# Fitting an antibody to a bacterial DNA-binding protein

One arginine on this target sits between both chains of the starting antibody, with a heavy-chain methionine and a light-chain leucine resting against it. The target is a DNA-binding protein from Alphaproteobacteria, possibly a single domain of it, and the binder is an antibody Fv.

Target sequence: MDIRDIFAQNIRRVRRQRGVSQEELASLANIDRTYVSALERSVYSASLDVVASIAKALDVEPHELLLKSRRN

Starting design: VH: QVQLQQPGAELVKPGTSMKLSCKASGYILTMPWLHWVKQRPGQGLEWIGMILTDIGFAKYNENFKSKATLTVDKSSSTAYMQFSSLTSEDSAVYYCVRMNLSLFDVYKSEAYWGQGTTLTVSS VL: DIVLTQSPASLAVSLGQRATISCRASESLEENDDNNLHWYQQKPGQPPKLLIFRASYRASGIPVRFSGSGSRTDFTLTINPVEADDVATYYCHQTFQLPYTFGSGTKLEIK

In silico complex, binder last:
């Protein structure tokens, strides 16, 4: 499983748990909503700064967004 | 060391508005989310909502959107829940809670609860 | 909203015996082998105290006689052996999705 797929899955999972829309996440992380959408579709490779900004907005540690689920 | 400080009790009249405070001490208020929970006597616990303490972005339980407004004052490390118009149904204990919501157990999940404010709305 | 149904509403257990408390969720709380279901203990006049998080992990400082199990929709808190200090109300709590919700509580008494 590609690291971009892992990141996308973890963003979607945590956003759902927090009730945060893509638009809200983009605002909180100070990035464009279309970029959030592209990250969740595994289209782009996020920089470490973007990973950190998303993790902060979702209140998780940055590394947790990169951890692979055993059931994938 | 105590992390979240709340007043013990508040007595108010119906129809008034007020703020309940939750002051962080011994630990600087940063992200994460700070949560508020209601408990009426003899009843269970209800989640009211949560606020990102760094920028004041809030999410609410739909049942509380018209009753409560969550804010934060970063300079005093104090979070607030403001009621717009109190009724006797608002009489309850109100907790502020810091929950560490981890995806995995590499870092322990912890919950720190304030001692709660007993709000009594009585004429 | 996810409804958490606890059973029994109350139970009385002799000192030294096993207490078993059930929590059933109206929807699965499982995602990627993680179950966002937690257990709290609350004594009168005190805030809830975290016992178990993510179904089966014991919070810091919690005695090994408290354990949690289950997945998806069916979860169990086990207290074995029951001690006098365990008289309290126990709540399950889900953080799987908003709004976060709590079970209705189970009051444990000593027989």

That arginine is Arg18. Around it, the mostly helical site offers basic residues (Arg13, Arg16), acidic ones (Glu24, Asp59, Glu61, Glu64) and hydrophobic ones (Val14, Leu28, Leu67).

Binder residues carry HC for heavy chain or LC for light chain, and residues without a prefix belong to the target. Numbering is sequential along each chain. Everything here is computational: structures and outcomes come from prediction, not from an assay.

## 1. CDR-H3 and CDR-L3

Problem: How does HC Ser102Thr/HC Phe104Ile/LC Leu98Tyr look for binding?

Solution: Poor; predicted binding deteriorates sharply. In the starting design, HC Ser102 and the HC Phe104 backbone hydrogen-bond to Glu64, the phenylalanine lies against Glu64 and Leu67, and LC Leu98 covers Arg18 and Gly19. The mutant cannot be placed reliably on the target, so no single mutation can be blamed.

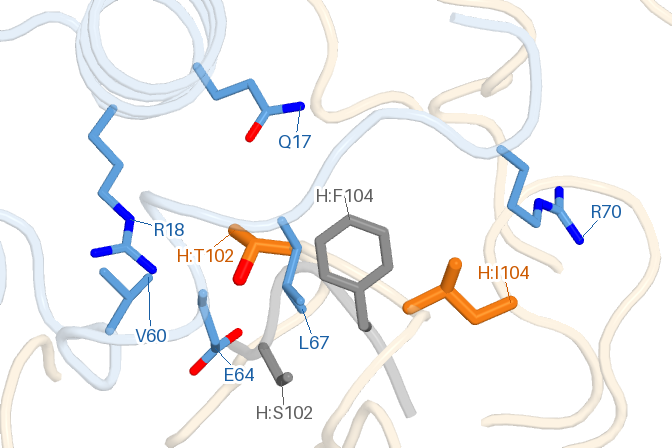
HC Phe104Ile and HC Ser102Thr near Glu64 and Leu67, with old side chains gray, new ones orange and target residues blue. The close-ups each come from a single predicted structure, whose polar contacts are dashed; the discussion ignores those that don't recur across predictions.

## 2. Neighbors in CDR-H3

Problem: Would HC Ser102Val/HC Leu103Ile bind better or worse than the running best?

Solution: Much worse; predicted binding drops, and the pose becomes uncertain. HC Leu103 had nestled against Arg13, Val14 and Glu64. Valine removes the hydroxyl that bonded to Glu64, and both replacements branch close to the backbone, which together may crowd the loop.

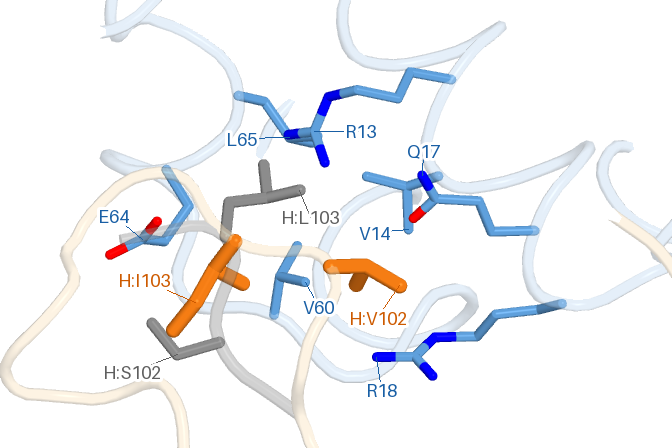
HC Leu103Ile and HC Ser102Val near Arg13, Val14 and Glu64.

## 3. CDR-H2 and CDR-L1

Problem: Is HC Lys59Ser/LC Asn32Phe a better binder, a worse binder, or equivalent?

Solution: A far worse binder, by prediction, with no dependable pose. HC Lys59 had paired with Glu24 and hydrogen-bonded to the Gly19 backbone, a job for which serine is short and uncharged. Phenylalanine adds bulk where LC Asn32 met Arg13 and Ser69. Either change could be responsible.

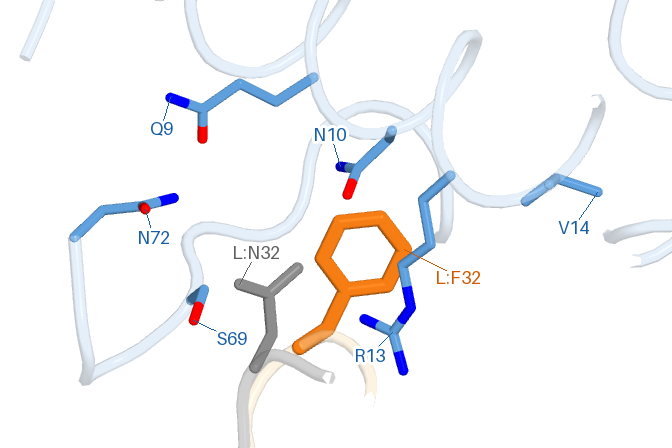
LC Asn32Phe near Arg13 and Ser69, with the mutant laid onto the earlier design's pose.

## 4. Position 100 of CDR-H3

Problem: How does HC Asn100Arg look for binding?

Solution: Promising; predicted binding improves greatly. The asparagine had no lasting contact with the target, while arginine forms salt bridges with Asp59 and Glu61. HC Trp33 also gains a hydrogen bond to the Ala57 backbone. A long, positive side chain appears well suited to this acidic loop, and the mutant becomes the running best.

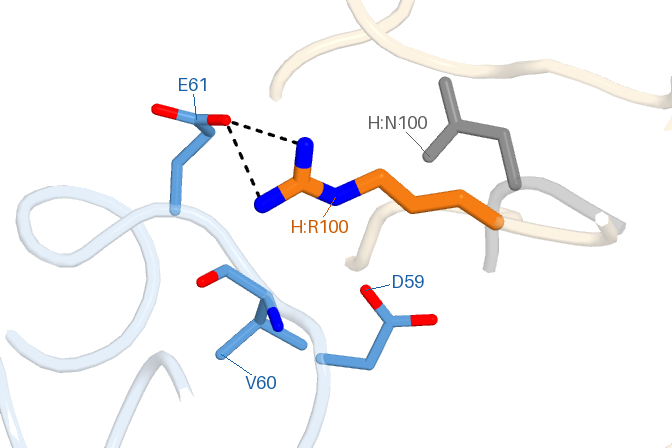
HC Asn100Arg beside Asp59, Val60 and Glu61.

## 5. Positions 34 and 36 of CDR-L1

Problem: Should we expect LC Asp34Lys/LC Asn36Leu to bind better or worse?

Solution: Worse; predicted binding drops. LC Asp34 only grazed Arg13 and Gln17, but the lysine brings positive charge close to Arg70. LC Leu36 sits more snugly on Gln17 than the asparagine did, while HC Asp54 loses its salt bridge to Lys56. Repulsion is a plausible cause, though it is not tested separately.

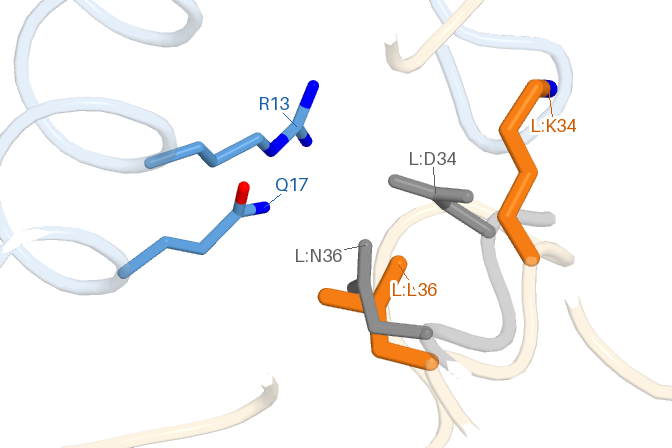
LC Asp34Lys and LC Asn36Leu with Arg13 and Gln17.

## 6. CDR-H3 and CDR-L1

Problem: Does HC Tyr107Val/LC Asp34Glu make a better, worse or equivalent binder?

Solution: A better binder, as modelled. HC Tyr107 made no consistent contact, whereas the compact valine settles against Glu61, His63 and Glu64. LC Glu34 keeps the negative charge and just brushes Arg13. The HC Leu101 backbone gains a hydrogen bond to Arg18 and HC Phe104 reaches Asn10, although HC Arg100 lets go of Asp59. A closer CDR-H3 fit may explain the gain, and both mutations join the running best.

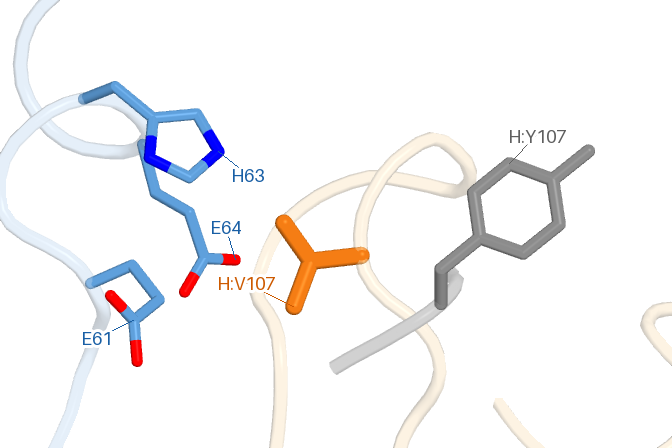
HC Tyr107Val near Glu61, His63 and Glu64, with the old binder laid onto the new pose.

## 7. Across the heavy-chain loops

Problem: How does HC Trp33Ile/HC Ile55Lys/HC Asp105Ser look for binding?

Solution: Promising; computed binding improves. HC Ile33 gives up tryptophan's hydrogen bond to Ala57, stays on Asp59 and adds contact with Arg18. HC Lys55 rests on Leu28 as isoleucine did, probably through its hydrocarbon stem. HC Ser105 loses the aspartate's salt bridge to Arg70.

Elsewhere, HC Phe57 reaches Ser27, HC Leu103 reaches Asn10, and the HC Phe104 backbone bonds to Glu64. Improved packing may outweigh the lost polar contacts, but the credit cannot be divided. All three mutations enter the running best.

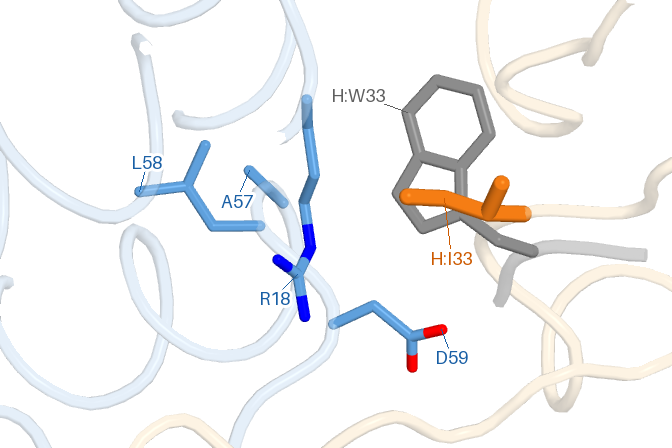
HC Trp33Ile among Arg18, Ala57, Leu58 and Asp59.

## 8. Position 95 of CDR-L3

Problem: Would LC Thr95Gly bind better or worse than the running best?

Solution: Neither; predicted binding is about the same. Threonine and glycine both merely skim Gln17, so this side chain seems to contribute little. A new salt bridge from LC Glu31 to Arg13 brings no evident benefit, and the threonine stays.

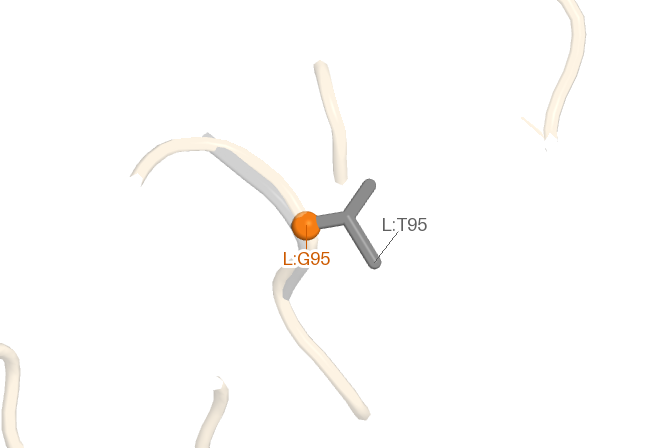
LC Thr95Gly, with no target residue close enough to draw.

## 9. Position 33 of CDR-L1

Problem: Is LC Asp33Gly better, worse or equivalent?

Solution: Equivalent, by prediction. The aspartate hydrogen-bonds to Ser69 and the Arg71 backbone and forms a salt bridge with Arg71, while glycine hardly reaches either residue. These contacts lie on the target's C-terminal tail, where flexibility and exposure to water may make them worth little. The running best is unchanged.

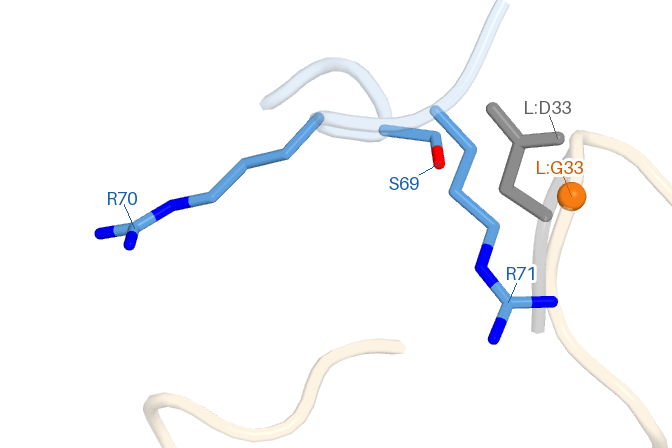
LC Asp33Gly beside Ser69, Arg70 and Arg71.

## 10. Positions 98 and 101 of CDR-H3

Problem: How does HC Arg98Ala/HC Leu101Ala look for binding?

Solution: Poor; predicted binding falls steeply. HC Ala98 cannot keep the arginine's salt bridge to Asp59, and HC Arg100 loses Glu61 as well. HC Ala101 retains the backbone hydrogen bond to Arg18. Losing the charge pairs with the acidic loop is the likeliest explanation, although the leucine may also have supported the shape of CDR-H3.

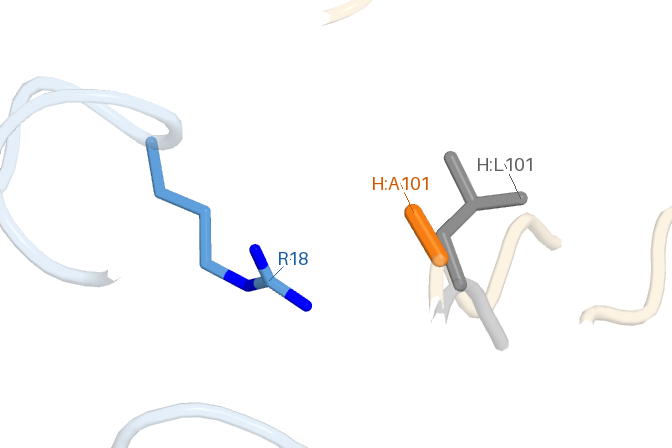
HC Leu101Ala beside Arg18.

## 11. CDR-H2, CDR-H3 and CDR-L1

Problem: Should we expect HC Phe57Leu/HC Leu103Asp/LC Glu31Ser to bind better or worse?

Solution: Worse; modelled binding drops. HC Leu57 keeps Glu24 and Leu28 but misses Ser27. HC Asp103 trades leucine's contacts with Asn10, Val14 and Glu64 for a salt bridge to Arg13 and a hydrogen bond to Gln17. LC Ser31 still bonds to Gln17 but loses the salt bridge to Arg16. CDR-H3's backbone bonds to Arg18 and Glu64 also disappear, suggesting that the new charge pair cannot make up for a shifted loop.

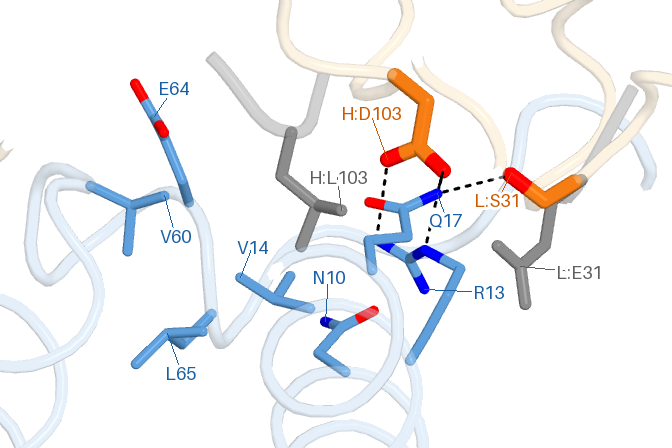
HC Leu103Asp and LC Glu31Ser near Asn10, Arg13, Val14, Gln17 and Glu64.

## 12. Position 32 of CDR-L1

Problem: Does LC Asn32Glu make a better, worse or equivalent binder?

Solution: An equivalent one, as computed. Glutamate stays against Arg13 and exchanges asparagine's hydrogen bond to Ser69 for bonds to Gln9 and Asn72. It looks like an even trade between polar partners, and the asparagine stays.

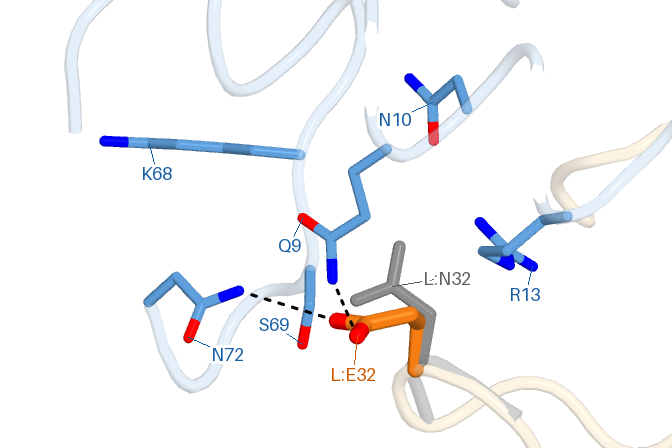
LC Asn32Glu among Gln9, Arg13, Ser69 and Asn72.

## 13. CDR-H3 and CDR-L1

Problem: How does HC Arg100Trp/HC Phe104Ile/LC Glu31Gln look for binding?

Solution: Poor; predicted binding deteriorates badly. HC Trp100 lies against Asp59 and Glu61 and bonds to the Asp59 backbone, but cannot replace the salt bridge to Glu61. HC Ile104 keeps only Leu67, where phenylalanine also met Asn10, Glu64 and Lys68. LC Gln31 remains on Arg13 but loses Arg16 and Gln17. Given the earlier gain from HC Arg100, removing its charge probably contributes.

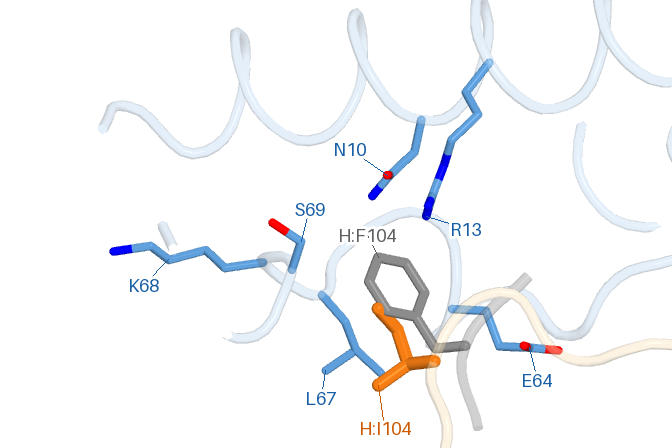
HC Phe104Ile near Asn10, Glu64, Leu67 and Lys68.

## 14. CDR-H1 and CDR-H2

Problem: Would HC Ile33Lys/HC Lys59Arg bind better or worse than the running best?

Solution: Much worse; predicted binding drops. HC Arg59 preserves lysine's bonds to Gly19 and Glu24. HC Lys33 stays on Asp59 and bonds to the Lys56 backbone, but leaves Arg18, which may repel it. HC Pro32, HC Lys55 and HC Phe57 also lose contacts. That makes the new lysine the likelier cause, though the bulkier arginine could share the blame.

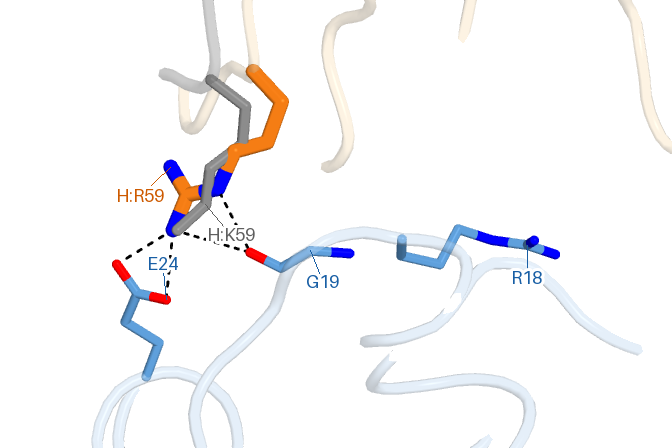
HC Lys59Arg with Arg18, Gly19 and Glu24.

## 15. Position 102 of CDR-H3

Problem: Is HC Ser102Thr alone better, worse or equivalent?

Solution: Equivalent, by prediction. Serine now makes only glancing contact with Glu64, and threonine, with its extra methyl group, sits closer. The serine stays. This tolerance hints that the first mutant suffered from its other mutations, although the surrounding design has since changed.

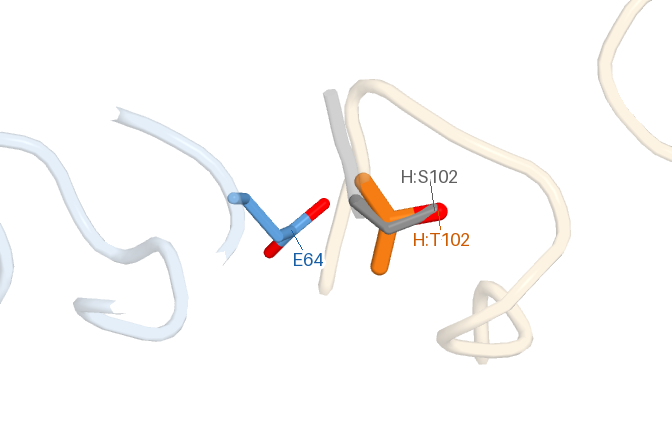
HC Ser102Thr beside Glu64.

## 16. Position 33 of CDR-L1

Problem: How does LC Asp33His look for binding?

Solution: Unremarkable, with predicted binding essentially unchanged. Histidine leans on Arg71 without the aspartate's salt bridge or hydrogen bonds. As with glycine, these tail contacts appear dispensable, and the running best stands.

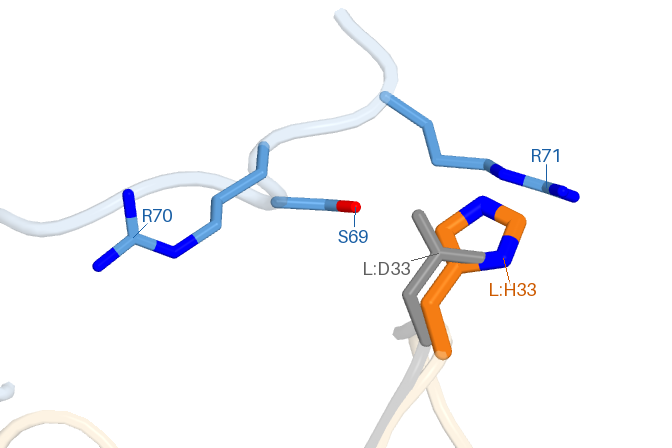
LC Asp33His beside Ser69, Arg70 and Arg71.

## 17. CDR-H3 and CDR-L3

Problem: Should we expect HC Phe104Asn/LC Gln97Asn to bind better or worse?

Solution: Neither; computed binding is about the same. HC Asn104 gives up nearly all of phenylalanine's contacts, only brushing Glu64 and Leu67. LC Asn97 hydrogen-bonds to Arg16, which glutamine scarcely reached, and LC Tyr57 gains a bond to Arg70. These gains may offset the loss, or the ring may matter less than its contacts suggest. Neither mutation is kept.

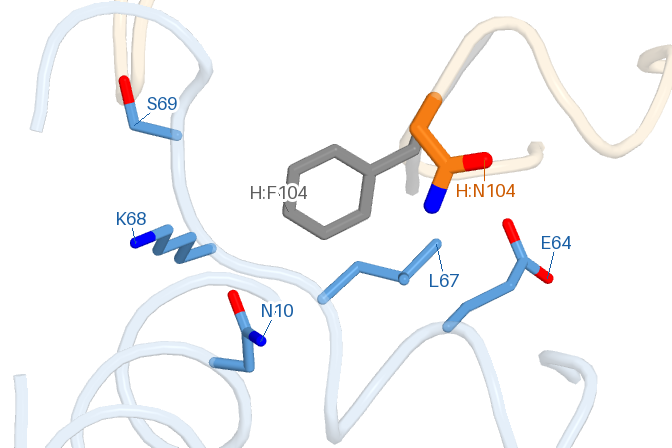
HC Phe104Asn near Asn10, Glu64, Leu67 and Lys68.

## What this target wants

The overall best is mutant 7, carrying HC Trp33Ile/HC Ile55Lys/HC Asn100Arg/HC Asp105Ser/HC Tyr107Val/LC Asp34Glu. Its interface is modelled with confidence, and it is predicted to bind far better than the starting design.

Final design: VH: QVQLQQPGAELVKPGTSMKLSCKASGYILTMPILHWVKQRPGQGLEWIGMILTDKGFAKYNENFKSKATLTVDKSSSTAYMQFSSLTSEDSAVYYCVRMRLSLFSVVKSEAYWGQGTTLTVSS VL: DIVLTQSPASLAVSLGQRATISCRASESLEENDENNLHWYQQKPGQPPKLLIFRASYRASGIPVRFSGSGSRTDFTLTINPVEADDVATYYCHQTFQLPYTFGSGTKLEIK

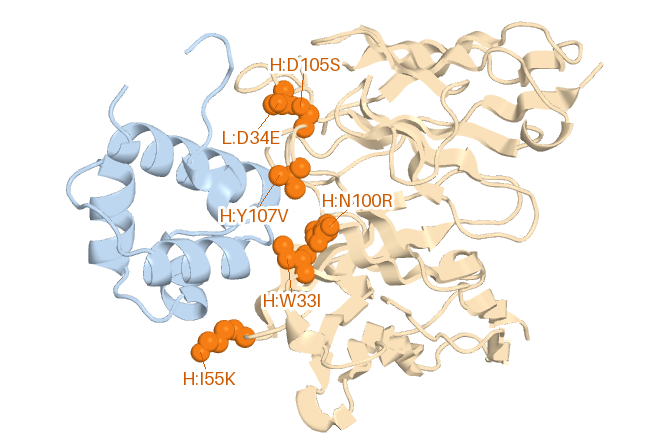
The final complex, with the target pale blue, the binder pale orange and side chains that differ from the start as orange spheres.

Above all, the predictions favor long, positive side chains facing the acidic loop: HC Arg98 at Asp59 and HC Arg100 at Glu61. The arginine at HC 100 is the only gain traced to a single mutation.

With less certainty, since the mutations came in groups, they favor hydrophobic packing from HC Ile33 at Arg18, HC Phe57 at Leu28, HC Leu103 at Val14 and the compact HC Val107 at His63 and Glu64. They also favor keeping HC Lys59 opposite Glu24, LC Glu31 opposite Arg16, and CDR-H3's backbone bonds to Arg18 and Glu64.

There is latitude at LC 32, LC 33, LC 95 and HC 102 for the single substitutions tried, and HC 104 need not be aromatic, at least alongside LC Asn97. The predictions caution against stripping charge from HC 98 or HC 100, placing an acid at HC 103, or putting lysine at HC 33 or LC 34, close to the target's own arginines.